The target is a restriction endonuclease from Bacteroidota.

Target sequence: MPLNQIKVYNQFLELPHLNEPQRAASLRAIFNRDIESNDTLAFRTKKIRPIKNADGQPALDVLFDHLTKAAIEIKDSDGKIIKKRSDWDDGRCLRLHWVKHHIEERKADGFVVFSYIDRIKGRGDVPRTYLYDQAEQYVVVLEPYTVTADYYLITAFHLTKDKGGTKQIAQKLAQKLDAVL

Starting minibinder: GREEEMEEAEKIVDSLSEKDQEKLFKYLDDPEKLAEFLKEKGYPEYEDPKKRMSLMQGLVEMQYYEGF

Here is the predicted structure of the unmutated complex.
């Protein structure tokens, strides 16, 4: 049994001793086990899905990148700022197996579920549901899909104070909706 | 790559009113309506299925936006 397959919350995956292909394979195996091939993954009895690609197939590579890589800003040749997800984010990678743990609400205390209306460029006001592990500063973001009463899994990340995320999530929590959507 | 697709999608989105932006995302499930809508907005090039698919993939990337 590969060591990372037996890791549980709140242990970290062991990645530093792996070369690049081994790291990618280990992370893909966790993603496949917990999300891609997990027919029972559900939040409060509602099925969890990735958003679909333009061709109608699940956008699994996009989701994998959001769960393992952070956006960085770079300038193109014209000086315009673009965002890229090209490098592993250790905070996300080490905790990849925590996504399923929190979706299943296995944490007993220091864990808050809330919904908030996010204003998203192009989409307007969008309800998002946040699974917030306050003790570990870890967040899973879901989006309710009203047509089938399911959820889209959007992303998950570890918050650090130097990026302002801790303050931002606390502000959203203070302005949460009256109900979890 | 996906970065270029998202960059192109953001340019199109930024060129539209907020109301039209919402229509654009609504039409992700209807490529023919998407193409017709974009033609009316001055973007007839997305009648080409390859260009349209690339744009639609960029819009999918924007749906995963996490707000940070």
């Amino acid at each position: 049994m590969p060591l990372n397959q037996i890791k549980v919350y709140n242990q970290f995956l062991e990645l530093p001793h792996l070369n690049e292909p081994q790291r990618a394979a280990s992370l893909r195996a966790i993603f496949n086990r917990d999300i891609e091939s997990n027919d029972t993954l559900a939040f409060r009895t509602k099925k969890i899905r990735p958003i679909k690609n333009a061709d109608g197939q699940p956008a699994l590579d996009v989701l994998f990148d959001h769960l393992t890589k952070a956006a960085i800003e770079i300038k193109d040749s014209d000086g315009k700022i673009i965002k890229k997800r090209s490098d592993w984010d250790d905070g996300r990678c080490l905790r990849l197996h925590w996504v399923k743990h929190h979706i299943e609400e296995r944490k007993a205390d220091g864990f808050v579920v809330f919904s908030y209306i996010d204003r998203i460029k192009g989409r307007g006001d969008v309800p998002r549901t946040y699974l917030y592990d306050q003790a570990e500063q870890y967040v899973v973001v879901l989006e309710p899909y009203t047509v089938t009463a399911d959820y889209y899994l959007i992303t998950a990340f570890h918050l650090t104070k130097d990026k302002g995320g801790t303050k931002q999530i606390a502000q959203k929590l203070a302005q949460k909706l009256d109900a979890v959507l | 790559g996906r970065e270029e697709e998202m960059e192109e999608a953001e340019k199109i989105v930024d060129s539209l009113s907020e109301k039209d932006q919402e229509k654009l995302f609504k039409y992700l499930d209807d490529p023919e309506k998407l193409a017709e809508f974009l033609k009316e907005k001055g973007y007839p090039e997305y009648e080409d299925p390859k260009k349209r698919m690339s744009l639609m993939q960029g819009l999918v990337e924007m749906q995963y936006y996490e707000g940070f």

All structures and binding outcomes here are computed predictions, and none has been measured in an experiment.

## Step 1

If you tried E to Q at position 22, Q to M at 57 and Q to M at 63 in the binder, what outcome would you anticipate?

Prediction: A decline. Binder Q57 hydrogen-bonds to target N53 and the A54 backbone, whereas M57 only grazes N53. Binder M63 adds contacts with target R123 and Y152, and position 22 stays marginal. The lost hydrogen bonds may outweigh the added packing.

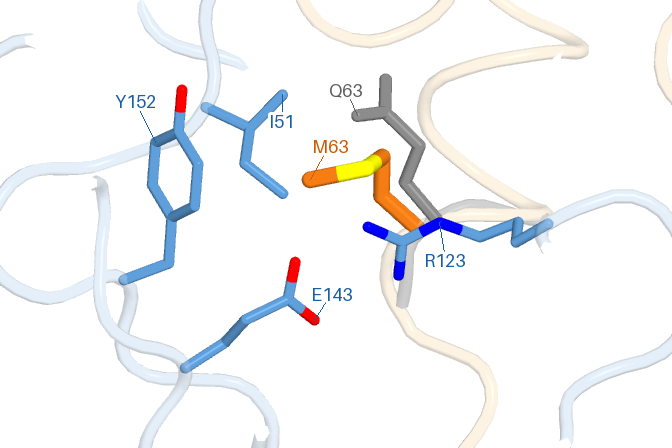
Q to M at position 63 near target I51, R123 and Y152, with the old side chain gray, the new one orange and target residues blue. In every panel, a dashed line is a polar contact in that particular model; the description keeps to bonds found in a majority of the models.

## Step 2

Give me a call on Y to D at position 64 with E to S at 66: keep, cut, or indifferent?

Prediction: Cut; binding worsens sharply, and the binder cannot be placed reliably. Its Y64 lies against target I51, A59, V62, L63, H66 and I154, a largely hydrophobic patch that probably suits a small, charged aspartate poorly. Serine also cannot form binder E66's salt bridges to target R85 and R92.

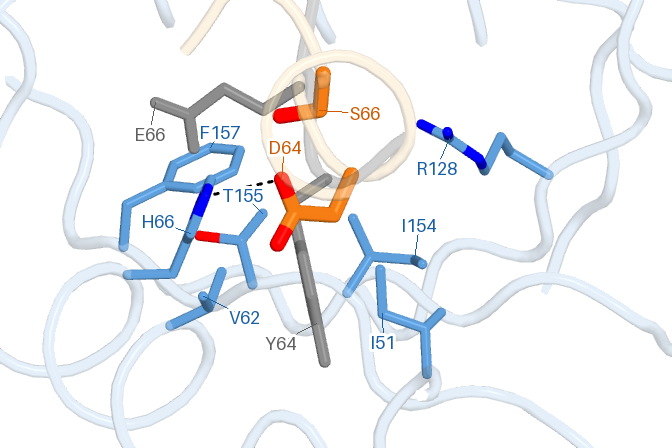
Y to D at position 64 and E to S at 66, with target I51, V62, H66 and T155.

## Step 3

Relative to the running best, would K to Y at position 11, F to Y at 25 and E to Y at 66 be expected to raise or lower binding?

Prediction: Lower it greatly, with no dependable binding mode. Beforehand, binder K11 sits near the like-charged target K80, F25 rests on target G122 and R123, and E66 hydrogen-bonds to target T155. A tyrosine may crowd one of these sites, but the contacts do not say which.

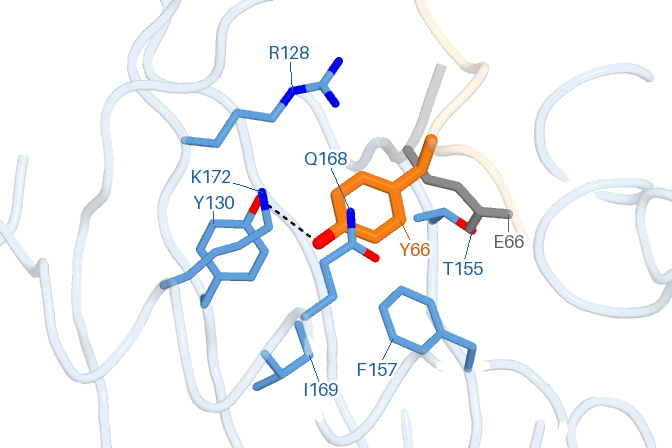
E to Y at position 66, with target R128, T155 and F157.

## Step 4

Would a variant with E to F at position 61, Q to Y at 63 and F to Y at 68 bind less or more avidly than the running best?

Prediction: Less avidly. Binder F61 touches target V62, as the glutamate does. Y63 hydrogen-bonds to target R123 but gives up I51 and the backbone hydrogen bond to R128. Y68 keeps target F157 while leaving G165 and Q168. Binder V60 and Y64 also lose packing, so the new rings may unsettle the binder's last helix.

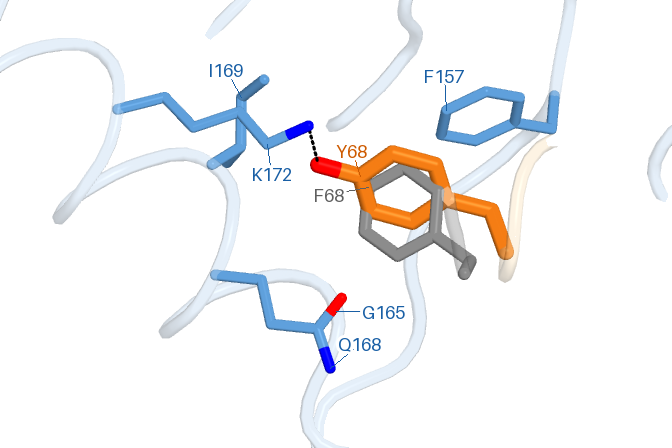
F to Y at position 68, with target F157, G165 and Q168.

## Step 5

What would you anticipate from Q to F at position 21, Y to F at 64 and E to D at 66?

Prediction: A decline. Binder F64 covers the same patch as tyrosine but, lacking the hydroxyl, loses the hydrogen bond to the target's I51 backbone. F21 trades a hydrogen bond to target G122 for contact with R123. The shorter D66 still pairs with target R85 but not R92. No single loss can be blamed.

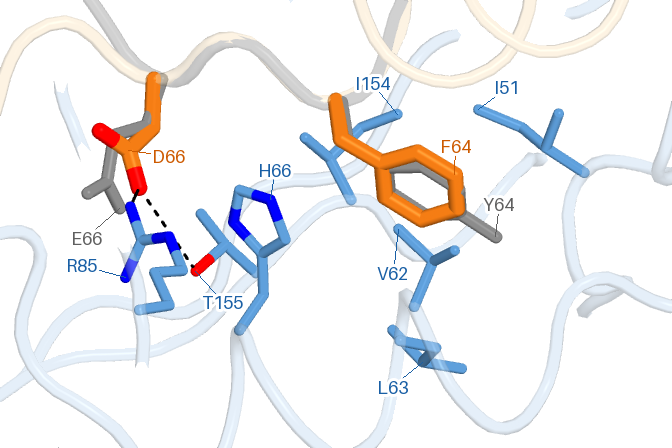
Y to F at position 64 and E to D at 66, with target I51, H66, R85 and T155.

## Step 6

Keep, cut, or indifferent: E to P at position 3, M to D at 62 and Y to E at 65?

Prediction: Cut; binding worsens severely, and no trustworthy complex emerges. In the running best, binder E3 touches target K84, M62 skims K121, and Y65 leans on I120. Proline may disturb the first helix, while the acids replace hydrophobic side chains with charges that are costly to bury.

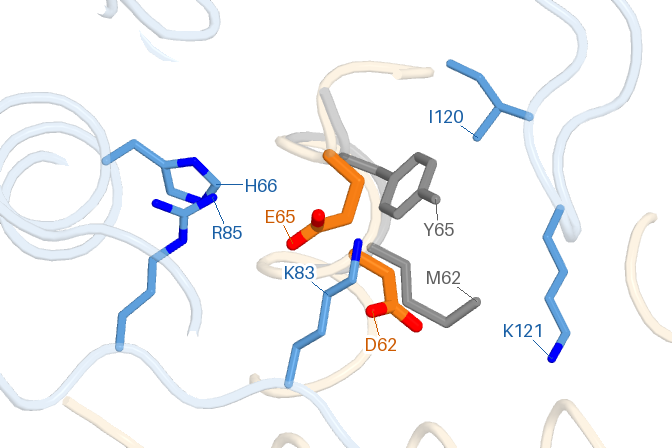
Y to E at position 65 and M to D at 62, with target K83, I120 and K121.

## Step 7

Would Q to S at position 21 with E to S at 66 be expected to raise or lower binding?

Prediction: Raise it, most likely. Binder S21 preserves the hydrogen bond to the target's G122 backbone. S66 surrenders the salt bridges to target R85 and R92, so these appear dispensable. Meanwhile binder E10 and Y65 reach target K121, and binder E22 reaches R123. Smaller side chains may let the binder settle against this loop. The result also points to aspartate at 64 as the trouble in step 2. Both serines enter the running best.

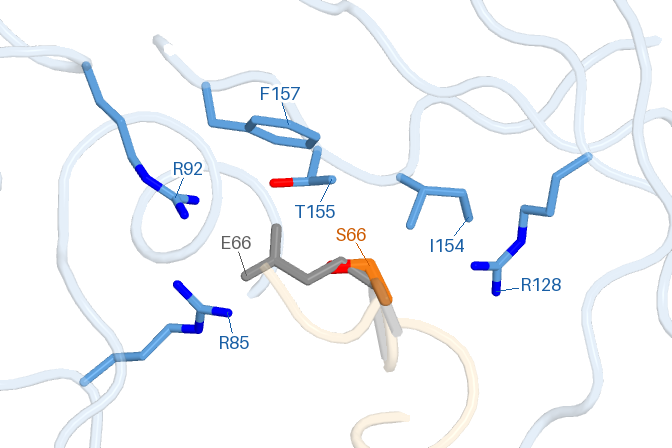
E to S at position 66, with target R85, R92 and T155.

## Step 8

With E to Q at position 22, M to Y at 53 and Y to A at 65, would the binder hold the target less or more avidly?

Prediction: About equally avidly. Binder Q22 adds a hydrogen bond to the target's R123 backbone, and Y53 extends from target A54 to D55. Binder A65 loses target K121 but keeps its backbone hydrogen bond to R128, suggesting the ring there is optional. Gains and losses may cancel, and the running best stands.

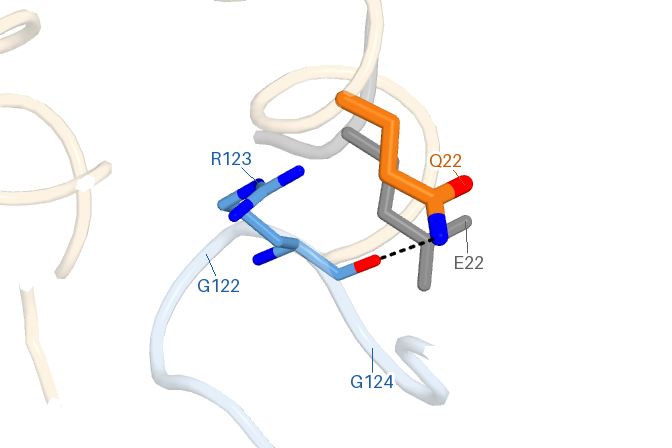
E to Q at position 22, with target G122, R123 and G124.

## Step 9

If you tried Q to F at position 57, Q to D at 63 and Y to E at 65, what would you anticipate?

Prediction: A steep decline. Binder D63 forms salt bridges with target K52 and R123, and E65 with K83. However, D63 abandons target I51 and R128, and F57 moves to target P58 without glutamine's hydrogen bonds. Binder M53 and M56 also leave target A54. The new charge pairs seem a poor exchange for that fit.

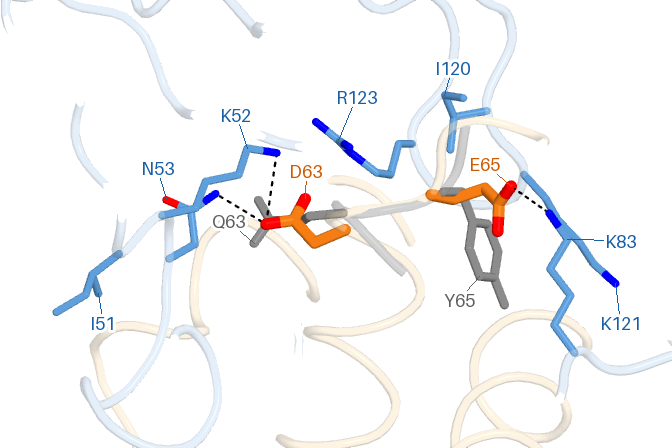
Q to D at position 63 and Y to E at 65, with target K52, K83 and R123.

## Step 10

What is your call on D to P at position 14, Q to I at 57 and Y to V at 65?

Prediction: Cut; binding worsens greatly. Proline removes binder D14's salt bridge with target K121 and may bend the helix. Binder V65 shifts from target K121 to I120. I57 contacts target P58 instead of N53 and A54, again suggesting that a nonpolar residue cannot do glutamine's job.

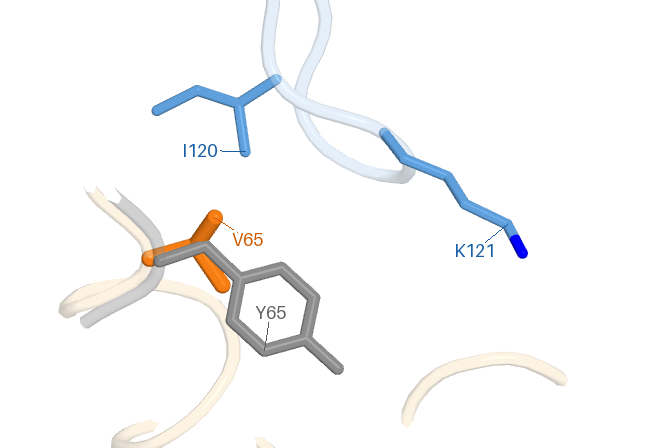
Y to V at position 65, with target I120 and K121.

## Step 11

Would R to N at position 2, Y to N at 64 and Y to W at 65 be expected to raise or lower binding?

Prediction: Lower it drastically, leaving the binder's placement uncertain. Asparagine cannot replace binder R2's salt bridge with target D65, and at 64 it is probably too small and polar for the patch around target I51. The bulk of W65 may contribute too.

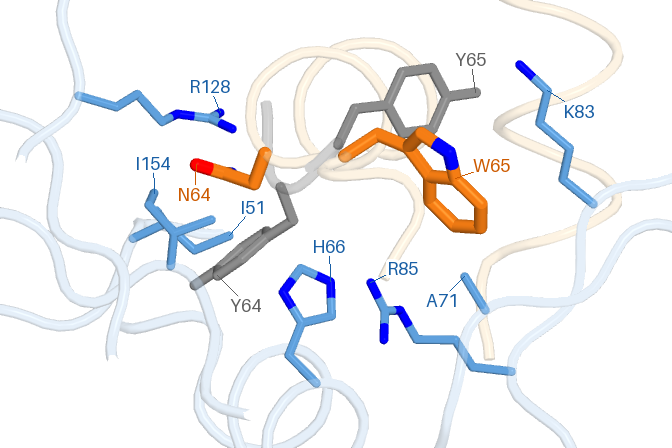
Y to N at position 64 and Y to W at 65, with target I51, H66 and R128.

## Step 12

Would the variant with E to F at position 22 and F to I at 68 bind less or more avidly?

Prediction: Less avidly. Binder F22 spreads over target G122 to G124 but loses the backbone-to-backbone hydrogen bond with G122. I68 keeps target F157 and Q168, but loses I169, K172 and its backbone bond to R85. Both ends lose a hydrogen bond, and either could matter.

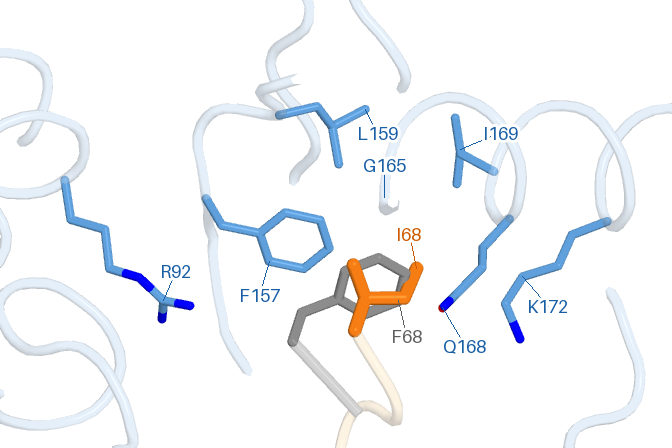
F to I at position 68, with target F157, Q168, I169 and K172.

## Step 13

What outcome would you anticipate for R to I at position 2, E to D at 22 and F to L at 25?

Prediction: A decline. Binder I2 touches target V62 and D65 without a salt bridge, D22 makes no lasting contact, and L25 keeps target G122 but loses R123. The binder shifts position, plausibly because its hold on that loop loosens.

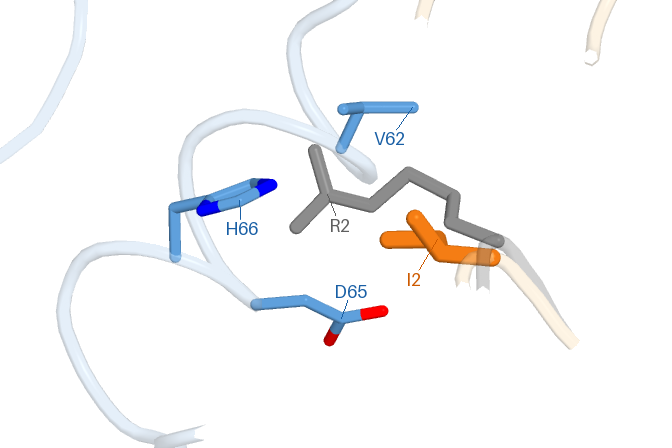
R to I at position 2, with the old binder laid onto the new pose, near target V62, D65 and H66.

## Step 14

Keep, cut, or indifferent: E to D at position 7, E to Q at 22 and F to H at 68?

Prediction: Keep; binding improves. Binder D7 gains a salt bridge with target K80, though it remains near the like-charged D76, and binder K11 now pairs with target D76 and D78. Q22 again hydrogen-bonds to the target's R123 backbone. H68 packs less widely but retains target F157, and its backbone bonds to R92 as well as R85. Better polar pairing may explain the gain, though no substitution is isolated. All three join the running best.

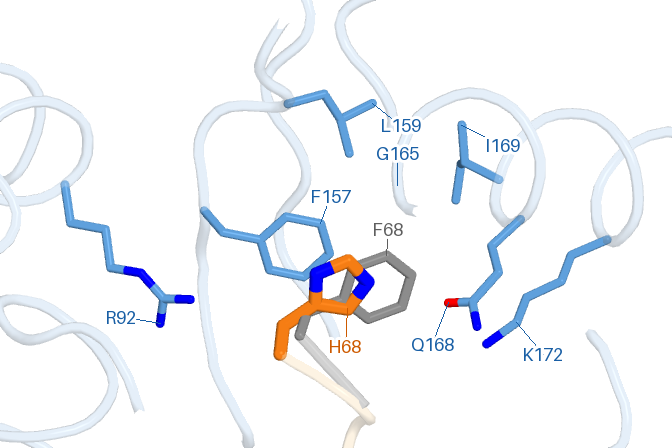
F to H at position 68, with target R92, F157 and Q168.

## Step 15

Would F to R at position 25, Y to R at 64 and Y to W at 65 be expected to raise or lower binding?

Prediction: Lower it by a wide margin, with no convincing docked structure. Arginine at 25 puts a positive charge where the binder's ring meets target R123. At 64 it brings charge to the hydrophobic patch around target I51 and I154. Either could be disruptive, as could the larger W65.

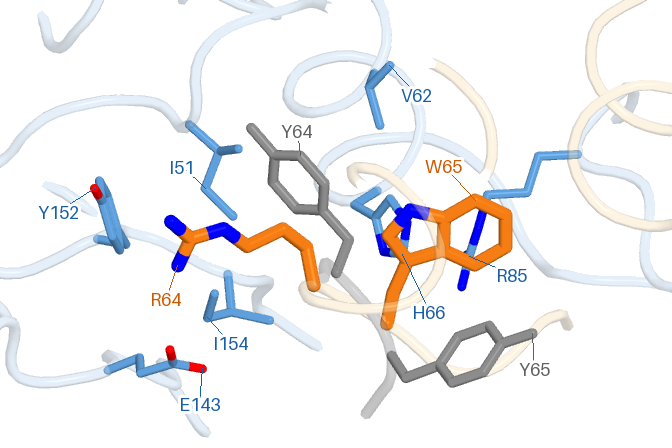
Y to R at position 64 and Y to W at 65, laid onto the earlier design's pose, near target I51, H66 and I154.

## Step 16

Would E to F at position 3, E to D at 18 and E to V at 61 make the binder hold less or more avidly?

Prediction: Much less avidly. Binder D18, apparently too short, loses glutamate's salt bridge with target R119. F3 leaves target I82 for R85 and S86 while keeping K84, and V61 still touches target V62. Binder R2 also loses its hydrogen bond to target D61, hinting at a displaced first helix.

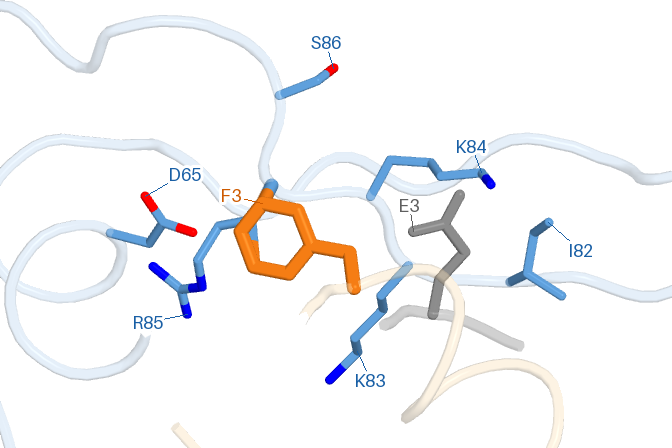
E to F at position 3, with target I82, K84, R85 and S86.

## What the target wants

The best design comes from step 14 and carries D7, S21, Q22, S66 and H68. It is predicted to bind far better than the start, with a confidently modelled interface.

Final sequence: GREEEMDEAEKIVDSLSEKDSQKLFKYLDDPEKLAEFLKEKGYPEYEDPKKRMSLMQGLVEMQYYSGH

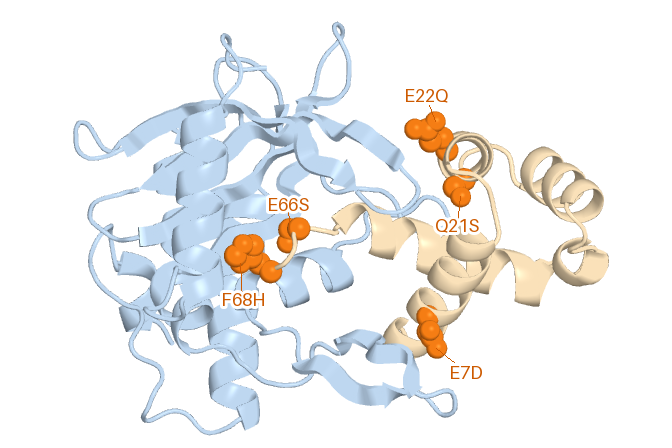
The final complex, with the target pale blue, the binder pale orange and side chains that differ from the start as orange spheres.

Substitutions always came in groups, so each position's role is an inference. The predictions favor tyrosine at binder position 64, with its ring on target I51, V62, L63, H66 and I154 and its hydroxyl available to the target backbone. They favor glutamine at 57 for hydrogen bonds to target N53 and A54, and at 63 against target I51, with the backbones of 63 and 65 bonding to target R128.

Along the target's R119 to G124 stretch, they favor binder E18, a small S21, Q22 and an aromatic F25. On the first helix they favor complementary charges: binder R2 with target D65, D7 and E10 with K80, K11 with D76 and D78, and E10 and D14 with K121. The binder's tail does well with serine at 66 and histidine at 68, beside target F157.

The predictions disfavor charged or small polar residues at 64, nonpolar ones at 57, prolines in the first helix, aspartate at 18 or 22, and salt bridges gained at the cost of existing packing and hydrogen bonds.